# Editing a minibinder against a Reichenbachiella FMN reductase

The target is an NADPH-dependent FMN reductase from Reichenbachiella, possibly just one domain of it. The site combines its C-terminal helix, a neighboring strand and its N-terminal end. The binder is a helical protein of 82 residues.

Target sequence: MAIKEMRILSLIGSSHQNGNTSLVTKRFAEISGSHVVDLGQKDISYYDYGHKNFEDDFLPLIKDFLQNYDTLVLVTPIYWYTMSAEVKTFLDRISDLLTIEKDLGRQLRGKSMALISQTEGDFYHEWFAEPIRLTAKYLGMEFKGHVHVSIEKKGISKSYKKKLEAFAKLLAL

Starting binder: SDRLAELWARFDAAPEDEQPVILAEILQELEREGRLDAFDERFGGEAIRTVFLAAINAASPDQIRELADLLERFFDYVESQR

Here is the predicted structure of the unmutated complex.
């Protein structure tokens, strides 16, 4: 077994700027050296069957990932038992890579995907990561795993930091 | 050893929410016996990641510290084998 050098891009999708999900992403980036993109700061609109939004920020983000990174980490709070609207919109836009930009979609093969989820409480469901794992599988990407972190109000507990440290090490395996 | 064989049998038979405790016992026993290579041989890289992540996600806050320390020592072992 060997420890691998990785180039990580983290995509955070949260409706709460400077909230706990942003804290988790900042801490993970400090540990792992990941670069960070806030999906809420990008012009990425809902999937359009007519592809009228093809000039928004989605394709440039994908091209940047393909050129400069090997591992895509999605970071999301749990909203109503699933991912945030921002992350879901990003995933829905992957359909552009299966239709009008198939060459870019094929370049995802062999890349890696992973998931960080966050709540304030102990709510964690084993099925939470399944949509992401299946998406990665369909795209020919390796799903490297999912870690869930719970952050109490104001981030008083430090157990989430140990989870993030462990996750970063495990991604490098 | 007979203890390791018993621990592996318990791990394979255990429900997912009990596997983290058993995994910690296995790794501690392997470390004590100087046989962490046996863990690497049994699982390989991808399987090791899967097993540790399952343990970390199922673990209580108190257990996370123990698992993280164990993972760090496992990484030190991996680095020493280069």
């Amino acid at each position: 077994m060997a420890i691998k050098e990785m180039r990580i891009l983290s995509l955070i999708g949260s409706s709460h700027q400077n909230g706990n999900t942003s804290l988790v992403t900042k801490r993970f980036a400090e540990i792992s050296g990941s670069h960070v993109v806030d999906l809420g700061q990008k012009d990425i609109s809902y999937y359009d069957y007519g592809h009228k939004n093809f000039e928004d920020d989605f394709l440039p983000l994908i091209k940047d990932f393909l050129q400069n990174y090997d591992t895509l980490v999605l970071v999301t709070p749990i909203y109503w038992y699933t991912m945030s609207a921002e992350v879901k919109t990003f995933l829905d836009r992957i359909s552009d890579l299966l239709t009008i930009e198939k060459d870019l979609g094929r370049q995802l093969r062999g890349k890696s995907m992973a998931l960080i989820s966050q709540t304030e409480g102990d709510f964690y469901h084993e099925w939470f990561a399944e949509p992401i794992r299946l998406t990665a599988k369909y795209l020919g990407m390796e799903f490297k795993g999912h870690v869930h972190v719970s952050i109490e109000k104001k981030g008083i507990s430090k157990s989430y930091k140990k989870k993030l440290e462990a996750f970063a090490k495990l991604l490098a395996l | 050893s007979d203890r390791l064989a018993e621990l592996w049998a318990r791990f394979d038979a255990a429900p997912e929410d009990e596997q983290p405790v058993i995994l910690a016992e296995i790794l501690q026993e392997l470390e004590r016996e100087g046989r962490l290579d046996a863990f690497d041989e049994r699982f390989g890289g991808e399987a090791i990641r899967t097993v540790f992540l399952a343990a970390i996600n199922a673990a209580s806050p108190d257990q996370i510290r123990e698992l993280a320390d164990l993972l760090e020592r496992f990484f030190d072992y991996v680095e020493s084998q280069r």

All structures and changes in binding described here come from computation, and none has been checked by measurement.

At the start, binder helices 4 and 5 make most of the contacts. They meet nonpolar target residues such as Met1, Ile3, Phe167, Leu170 and Leu173, along with charged ones such as Glu142, Lys162 and Lys169. Each mutant is made from the best design so far and compared with it, and every edit is to the binder.

## Arg49 to Pro, Leu53 to Val, Phe75 to Leu

This mutant ranks far worse, with no reliable bound structure. In helix 4, Arg49 originally forms a salt bridge with the target's Glu142, and Leu53 rests on target Gly145, Phe167 and Leu170. Phe75, in helix 5, covers target Ile3, Lys169 and Leu173. Proline removes the charge and may distort the helix, but the three edits cannot be judged separately.

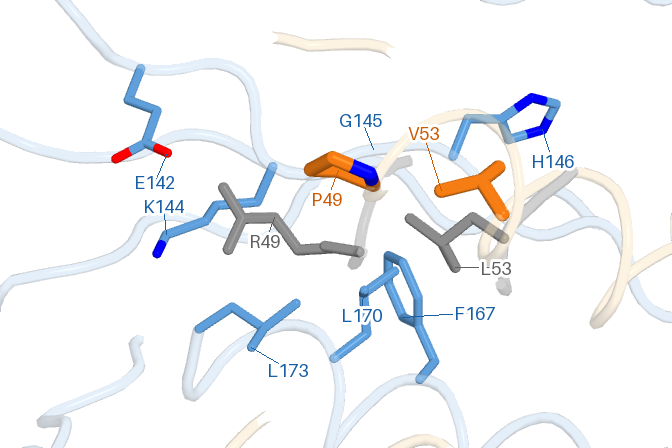
Leu53 to Val and Arg49 to Pro near target Glu142, Phe167 and Leu170, with old side chains gray, new ones orange and target residues blue. Each close-up shows one of several predicted models, with close polar atoms joined by dashes; only those that persist from model to model count as bonds in the text.

## Leu53 to Val, Phe74 to Val, Glu79 to Thr

The modelled interface deteriorates. Val53 still touches the target's Gly145 and Leu170 but no longer reaches Phe167. In helix 5, Val74 and Thr79 lose their predecessors' contacts with target Met1 and Ile3, respectively. Shorter side chains probably leave gaps. Since a pose survives here, Val53 alone is unlikely to explain the previous collapse.

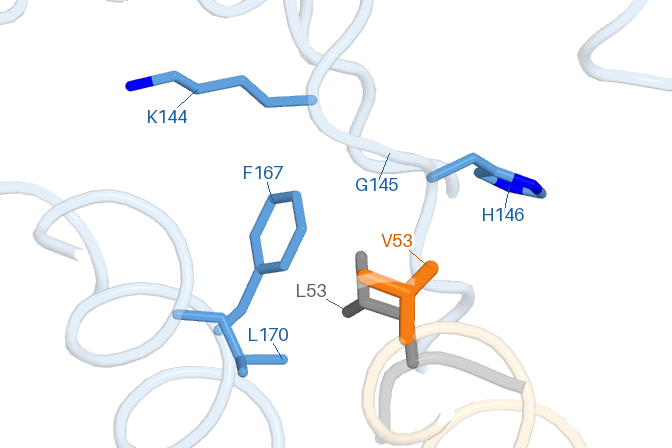
Leu53 to Val beside target Gly145, Phe167 and Leu170.

## Phe75 to Tyr, Glu79 to Tyr

The ranking is essentially unchanged, and the starting design stays. Tyr75 keeps the target's Ile3 and Lys169 while losing Leu173, and Tyr79 lies against Ile3 as glutamate did. This part of helix 5 seems to accommodate both rings without profiting from them.

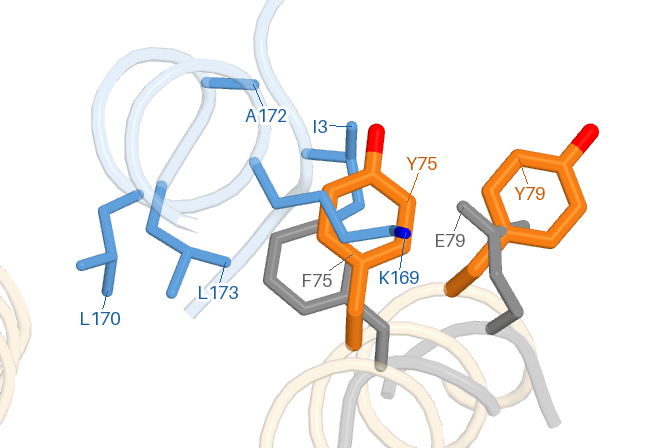
Phe75 to Tyr and Glu79 to Tyr near target Ile3, Lys169 and Leu173.

## Gly45 to Pro, Glu46 to Asp, Arg65 to Glu

The modelled interface improves, and all three edits are carried forward. Gly45 only grazes the target's Met1, whereas Pro45 sits against Leu173. Proline often suits the first turn of a helix, as here in helix 4. Asp46 remains near the like-charged target Glu142.

In helix 5, Arg65 has no lasting contact, but Glu65 meets the target's Lys162, a sensible partner for an acid. Extra packing and better charge matching could both contribute.

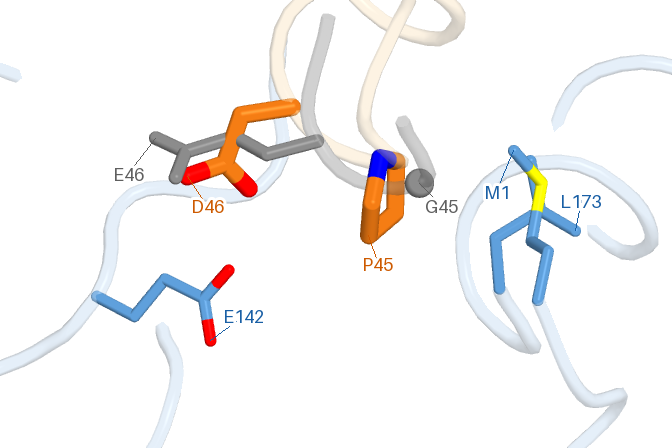
Gly45 to Pro and Glu46 to Asp with target Met1, Glu142 and Leu173.

## Leu53 to Glu, Asn57 to Glu

Binding is predicted to weaken sharply, and no dependable pose emerges. Leu53 had occupied a nonpolar patch, while Asn57, also in helix 4, had hydrogen-bonded to the backbone of the target's His146 and His148. Burying carboxylates there is probably costly, and glutamate cannot donate hydrogen bonds as asparagine's amide does.

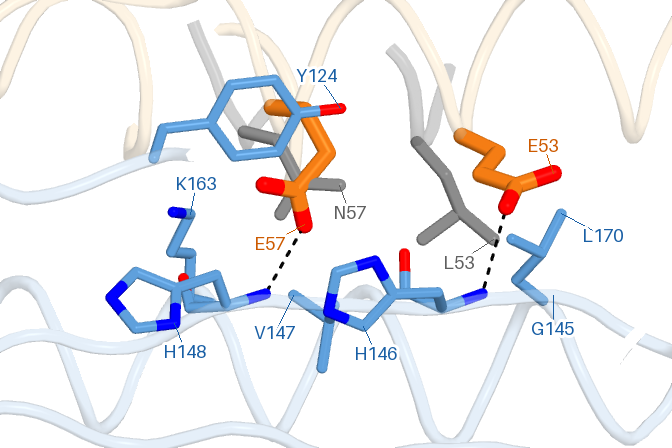
Asn57 to Glu and Leu53 to Glu near target His146, His148 and Leu170.

## Pro45 to Val, Val78 to Thr

This pair ranks worse. Val45 retains the contact with the target's Leu173, though it lacks proline's backbone constraint. In helix 5, Thr78 gives up valine's packing against target Ile3 and only brushes Met1. Threonine is about the same size as valine, so its hydroxyl may be a poor match for these nonpolar neighbors.

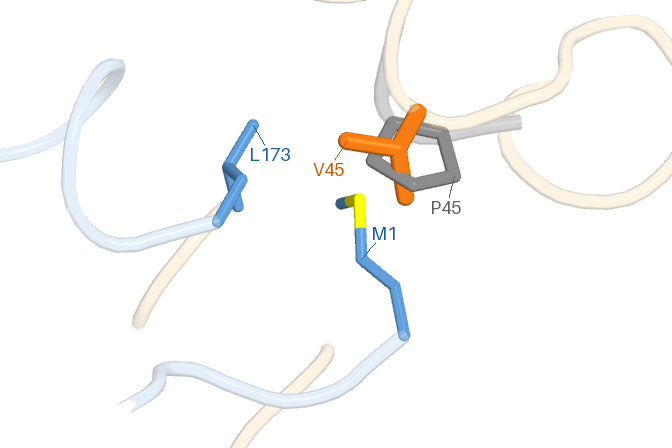
Pro45 to Val beside target Met1 and Leu173.

## Phe43 to Glu, Leu53 to Gly, Glu65 to Trp

The modelled interface deteriorates badly. Gly53 loses nearly all of leucine's packing, leaving a faint contact with the target's Leu170. Loop residue 43 loses its marginal contact with target Met1, and Trp65 lies against target Lys158 and Lys162 without a complementary charge. A cavity at 53 is a plausible cause, though that edit is not isolated.

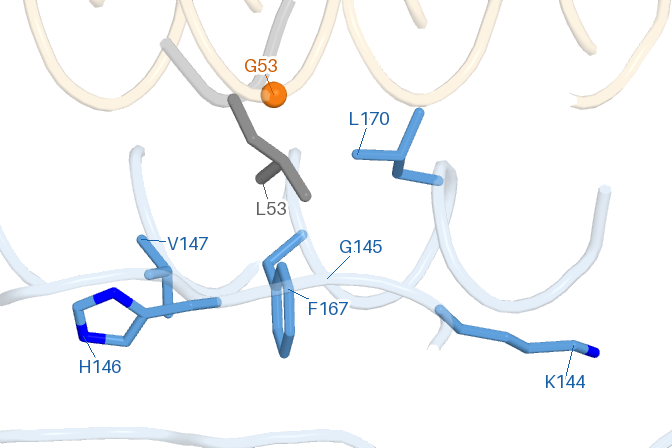
Leu53 to Gly facing target Gly145, Phe167 and Leu170.

## Arg49 to Ala, Asn57 to Ile, Phe75 to His

These edits are predicted to weaken binding, and the binder shifts on the target. Ala49 loses the salt bridge to target Glu142, and neither it nor His75 keeps a stable contact. Ile57 finds target Val147, Ala166 and Phe167, but cannot make asparagine's hydrogen bonds to the strand. Those directional bonds may help hold the original alignment.

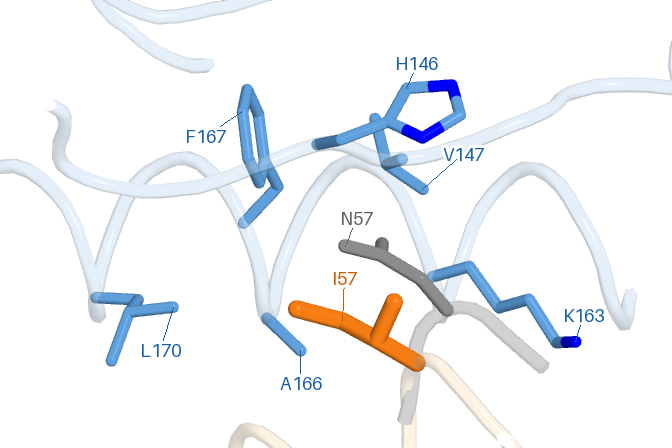
Asn57 to Ile near target His146, Val147 and Phe167, with the old binder superimposed on the new pose.

## Phe52 to Tyr, Asp69 to Gly, Leu71 to Tyr

The mutant ranks much worse and adopts a different pose. Tyr52, in helix 4, loses phenylalanine's contact with the target's Leu170. In helix 5, Tyr71 touches target Leu170 and Leu173, where leucine touched Ala166, Lys169 and Leu170. Larger, more polar side chains may fit poorly here. Gly69 gives up only a glancing contact with target Lys162, but could destabilize its helix.

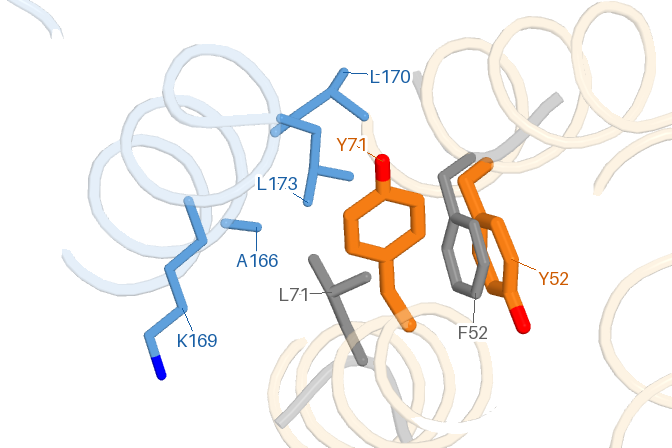
Leu71 to Tyr and Phe52 to Tyr around target Ala166, Leu170 and Leu173.

## Asp40 to Thr, Glu72 to Thr

Binding is predicted to strengthen, making this the best design so far. Thr40, in helix 3, touches the target's Met1 just as aspartate did. Residue 72, in helix 5, only skims target Lys169 before and after. Binder Arg49 gains a hydrogen bond to the backbone of target Leu170, but the edited residues' own contacts do not explain the gain.

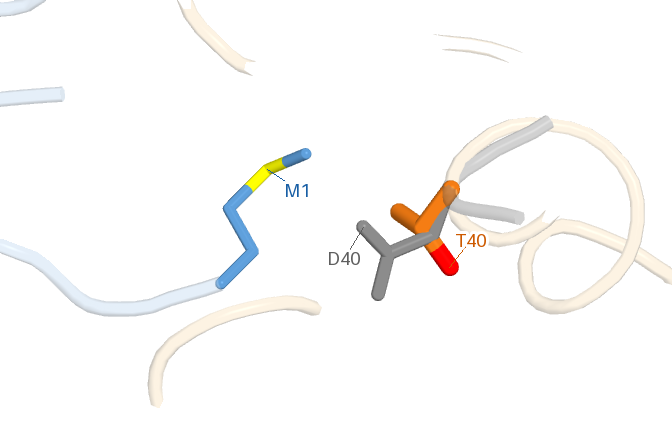
Asp40 to Thr next to target Met1.

## Pro45 to Tyr, Phe75 to Val

The result ranks worse. Tyr45 still meets the target's Leu173, and Val75 keeps Lys169 and Leu173 but falls short of Ile3. Binder Thr40 and Ile48 also lose target Met1, and Glu65 loses a salt bridge to Lys162. Removing the ring at 75, the proline at 45, or both may loosen the fit.

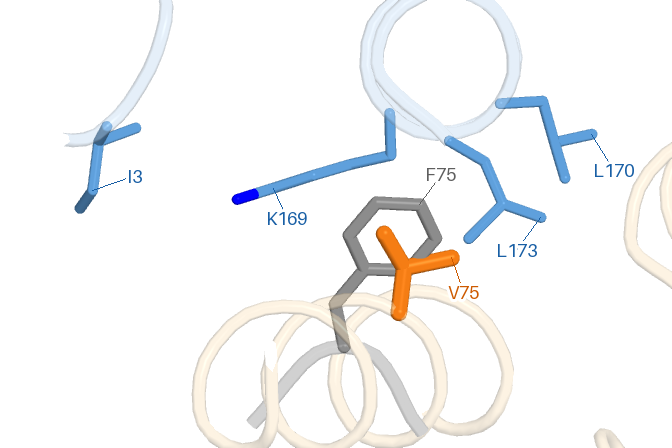
Phe75 to Val with target Ile3, Lys169 and Leu173.

## Ala47 to Met, Leu70 to Pro

The modelled interface improves, and both edits are kept. Neither position, in helices 4 and 5 respectively, has a steady target contact before or after. Elsewhere, binder Leu53 gains target Val147 and Ile56 gains a backbone hydrogen bond to Lys163, while Leu71 loses Ala166 and Leu170. The effect is presumably indirect. Proline within a helix is usually disruptive, so this is no general recipe.

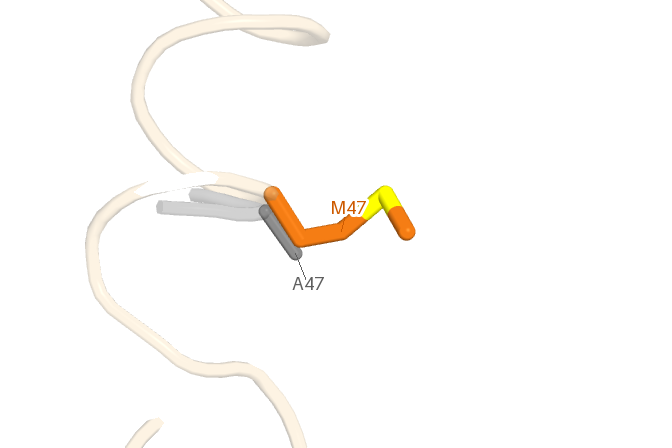
Ala47 to Met, with no target residue close enough to draw.

## Glu16 to Tyr, Val78 to Asp

A large loss of binding is predicted. Tyr16, in helix 2, removes a like-charge pairing with the target's Glu126 but makes no lasting contact. Asp78 loses valine's packing on target Met1, Ala2 and Ile3, and binder Thr40 and Pro45 lose Met1 too. Together with the Thr78 mutant, this suggests that position 78 should stay nonpolar.

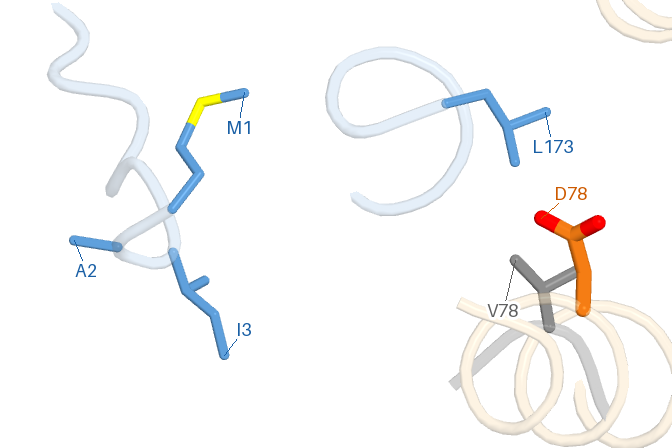
Val78 to Asp near target Met1, Ala2 and Ile3.

## Ile48 to Glu, Glu79 to Ala

Here the modelled interface deteriorates. Ile48, in helix 4, rests on the target's Met1 and Leu173, and glutamate holds neither. Ala79 loses both the packing on target Ile3 and the salt bridge that Glu79 by now makes with Lys169. Either loss could account for the decline.

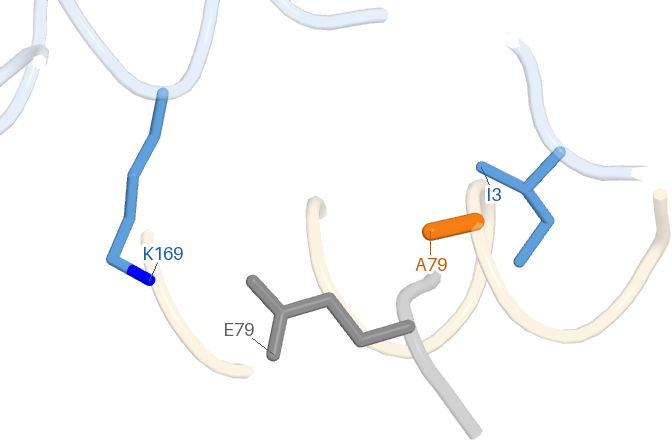
Glu79 to Ala beside target Ile3 and Lys169.

## Phe75 to Met, Glu79 to His

This mutant ranks worse. Met75 keeps the target's Lys169 and Leu170, trading Ala166 for Leu173. His79 touches target Ile3 and Ala172 but lacks the salt bridge to Lys169, which binder Asp76 takes up. The new contacts apparently do not make up for losing the phenyl ring, the acid, or both.

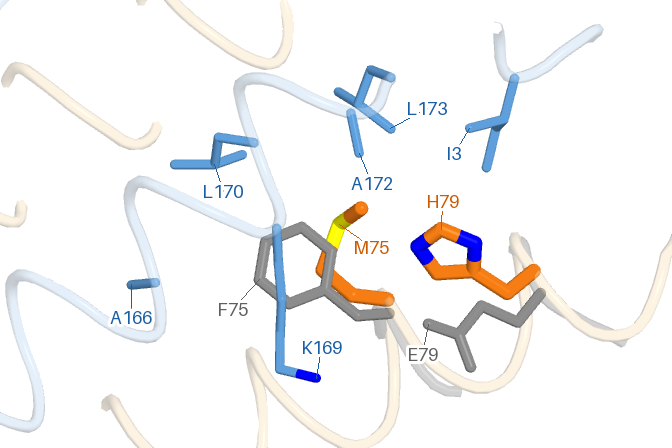
Phe75 to Met and Glu79 to His near target Ile3, Lys169 and Leu170.

## The resulting design

The overall best carries Asp40 to Thr, Gly45 to Pro, Glu46 to Asp, Ala47 to Met, Arg65 to Glu, Leu70 to Pro and Glu72 to Thr. It ranks far better than the start, and its interface is predicted with confidence.

Final binder: SDRLAELWARFDAAPEDEQPVILAEILQELEREGRLDAFTERFGPDMIRTVFLAAINAASPDQIEELADPLTRFFDYVESQR

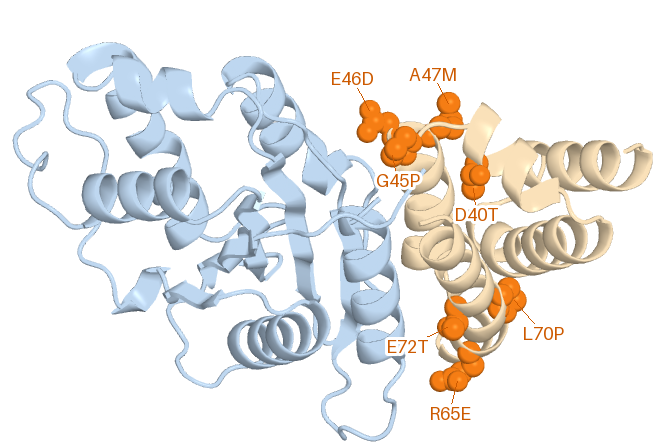
The final complex, with the target pale blue, the binder pale orange and side chains that differ from the start as orange spheres.

## What this target wants from a binder

Every mutant combines edits, so preferences at single positions are inferences. The predictions favor a nonpolar center, with binder Phe52, Leu53 and Phe75 around the target's Leu170. Leu53 also reaches target Val147 and Phe167, and at 75 only a tyrosine-containing mutant holds level with phenylalanine. They also favor covering the target's N-terminal residues and Leu173 with binder Pro45, Ile48 and Val78.

Around that center, the favored polar residues have specific partners on the target: Asn57 bonds to the backbone of His146 and His148, Arg49 pairs with Glu142, Glu65 with Lys162, and Glu79 with Lys169.

The predictions argue against acids at binder positions 48, 53, 57 and 78, against shrinking Leu53 or Phe75, and against replacing Arg49 or Pro45. They also disfavor the combination of tyrosines at 52 and 71 with glycine at 69.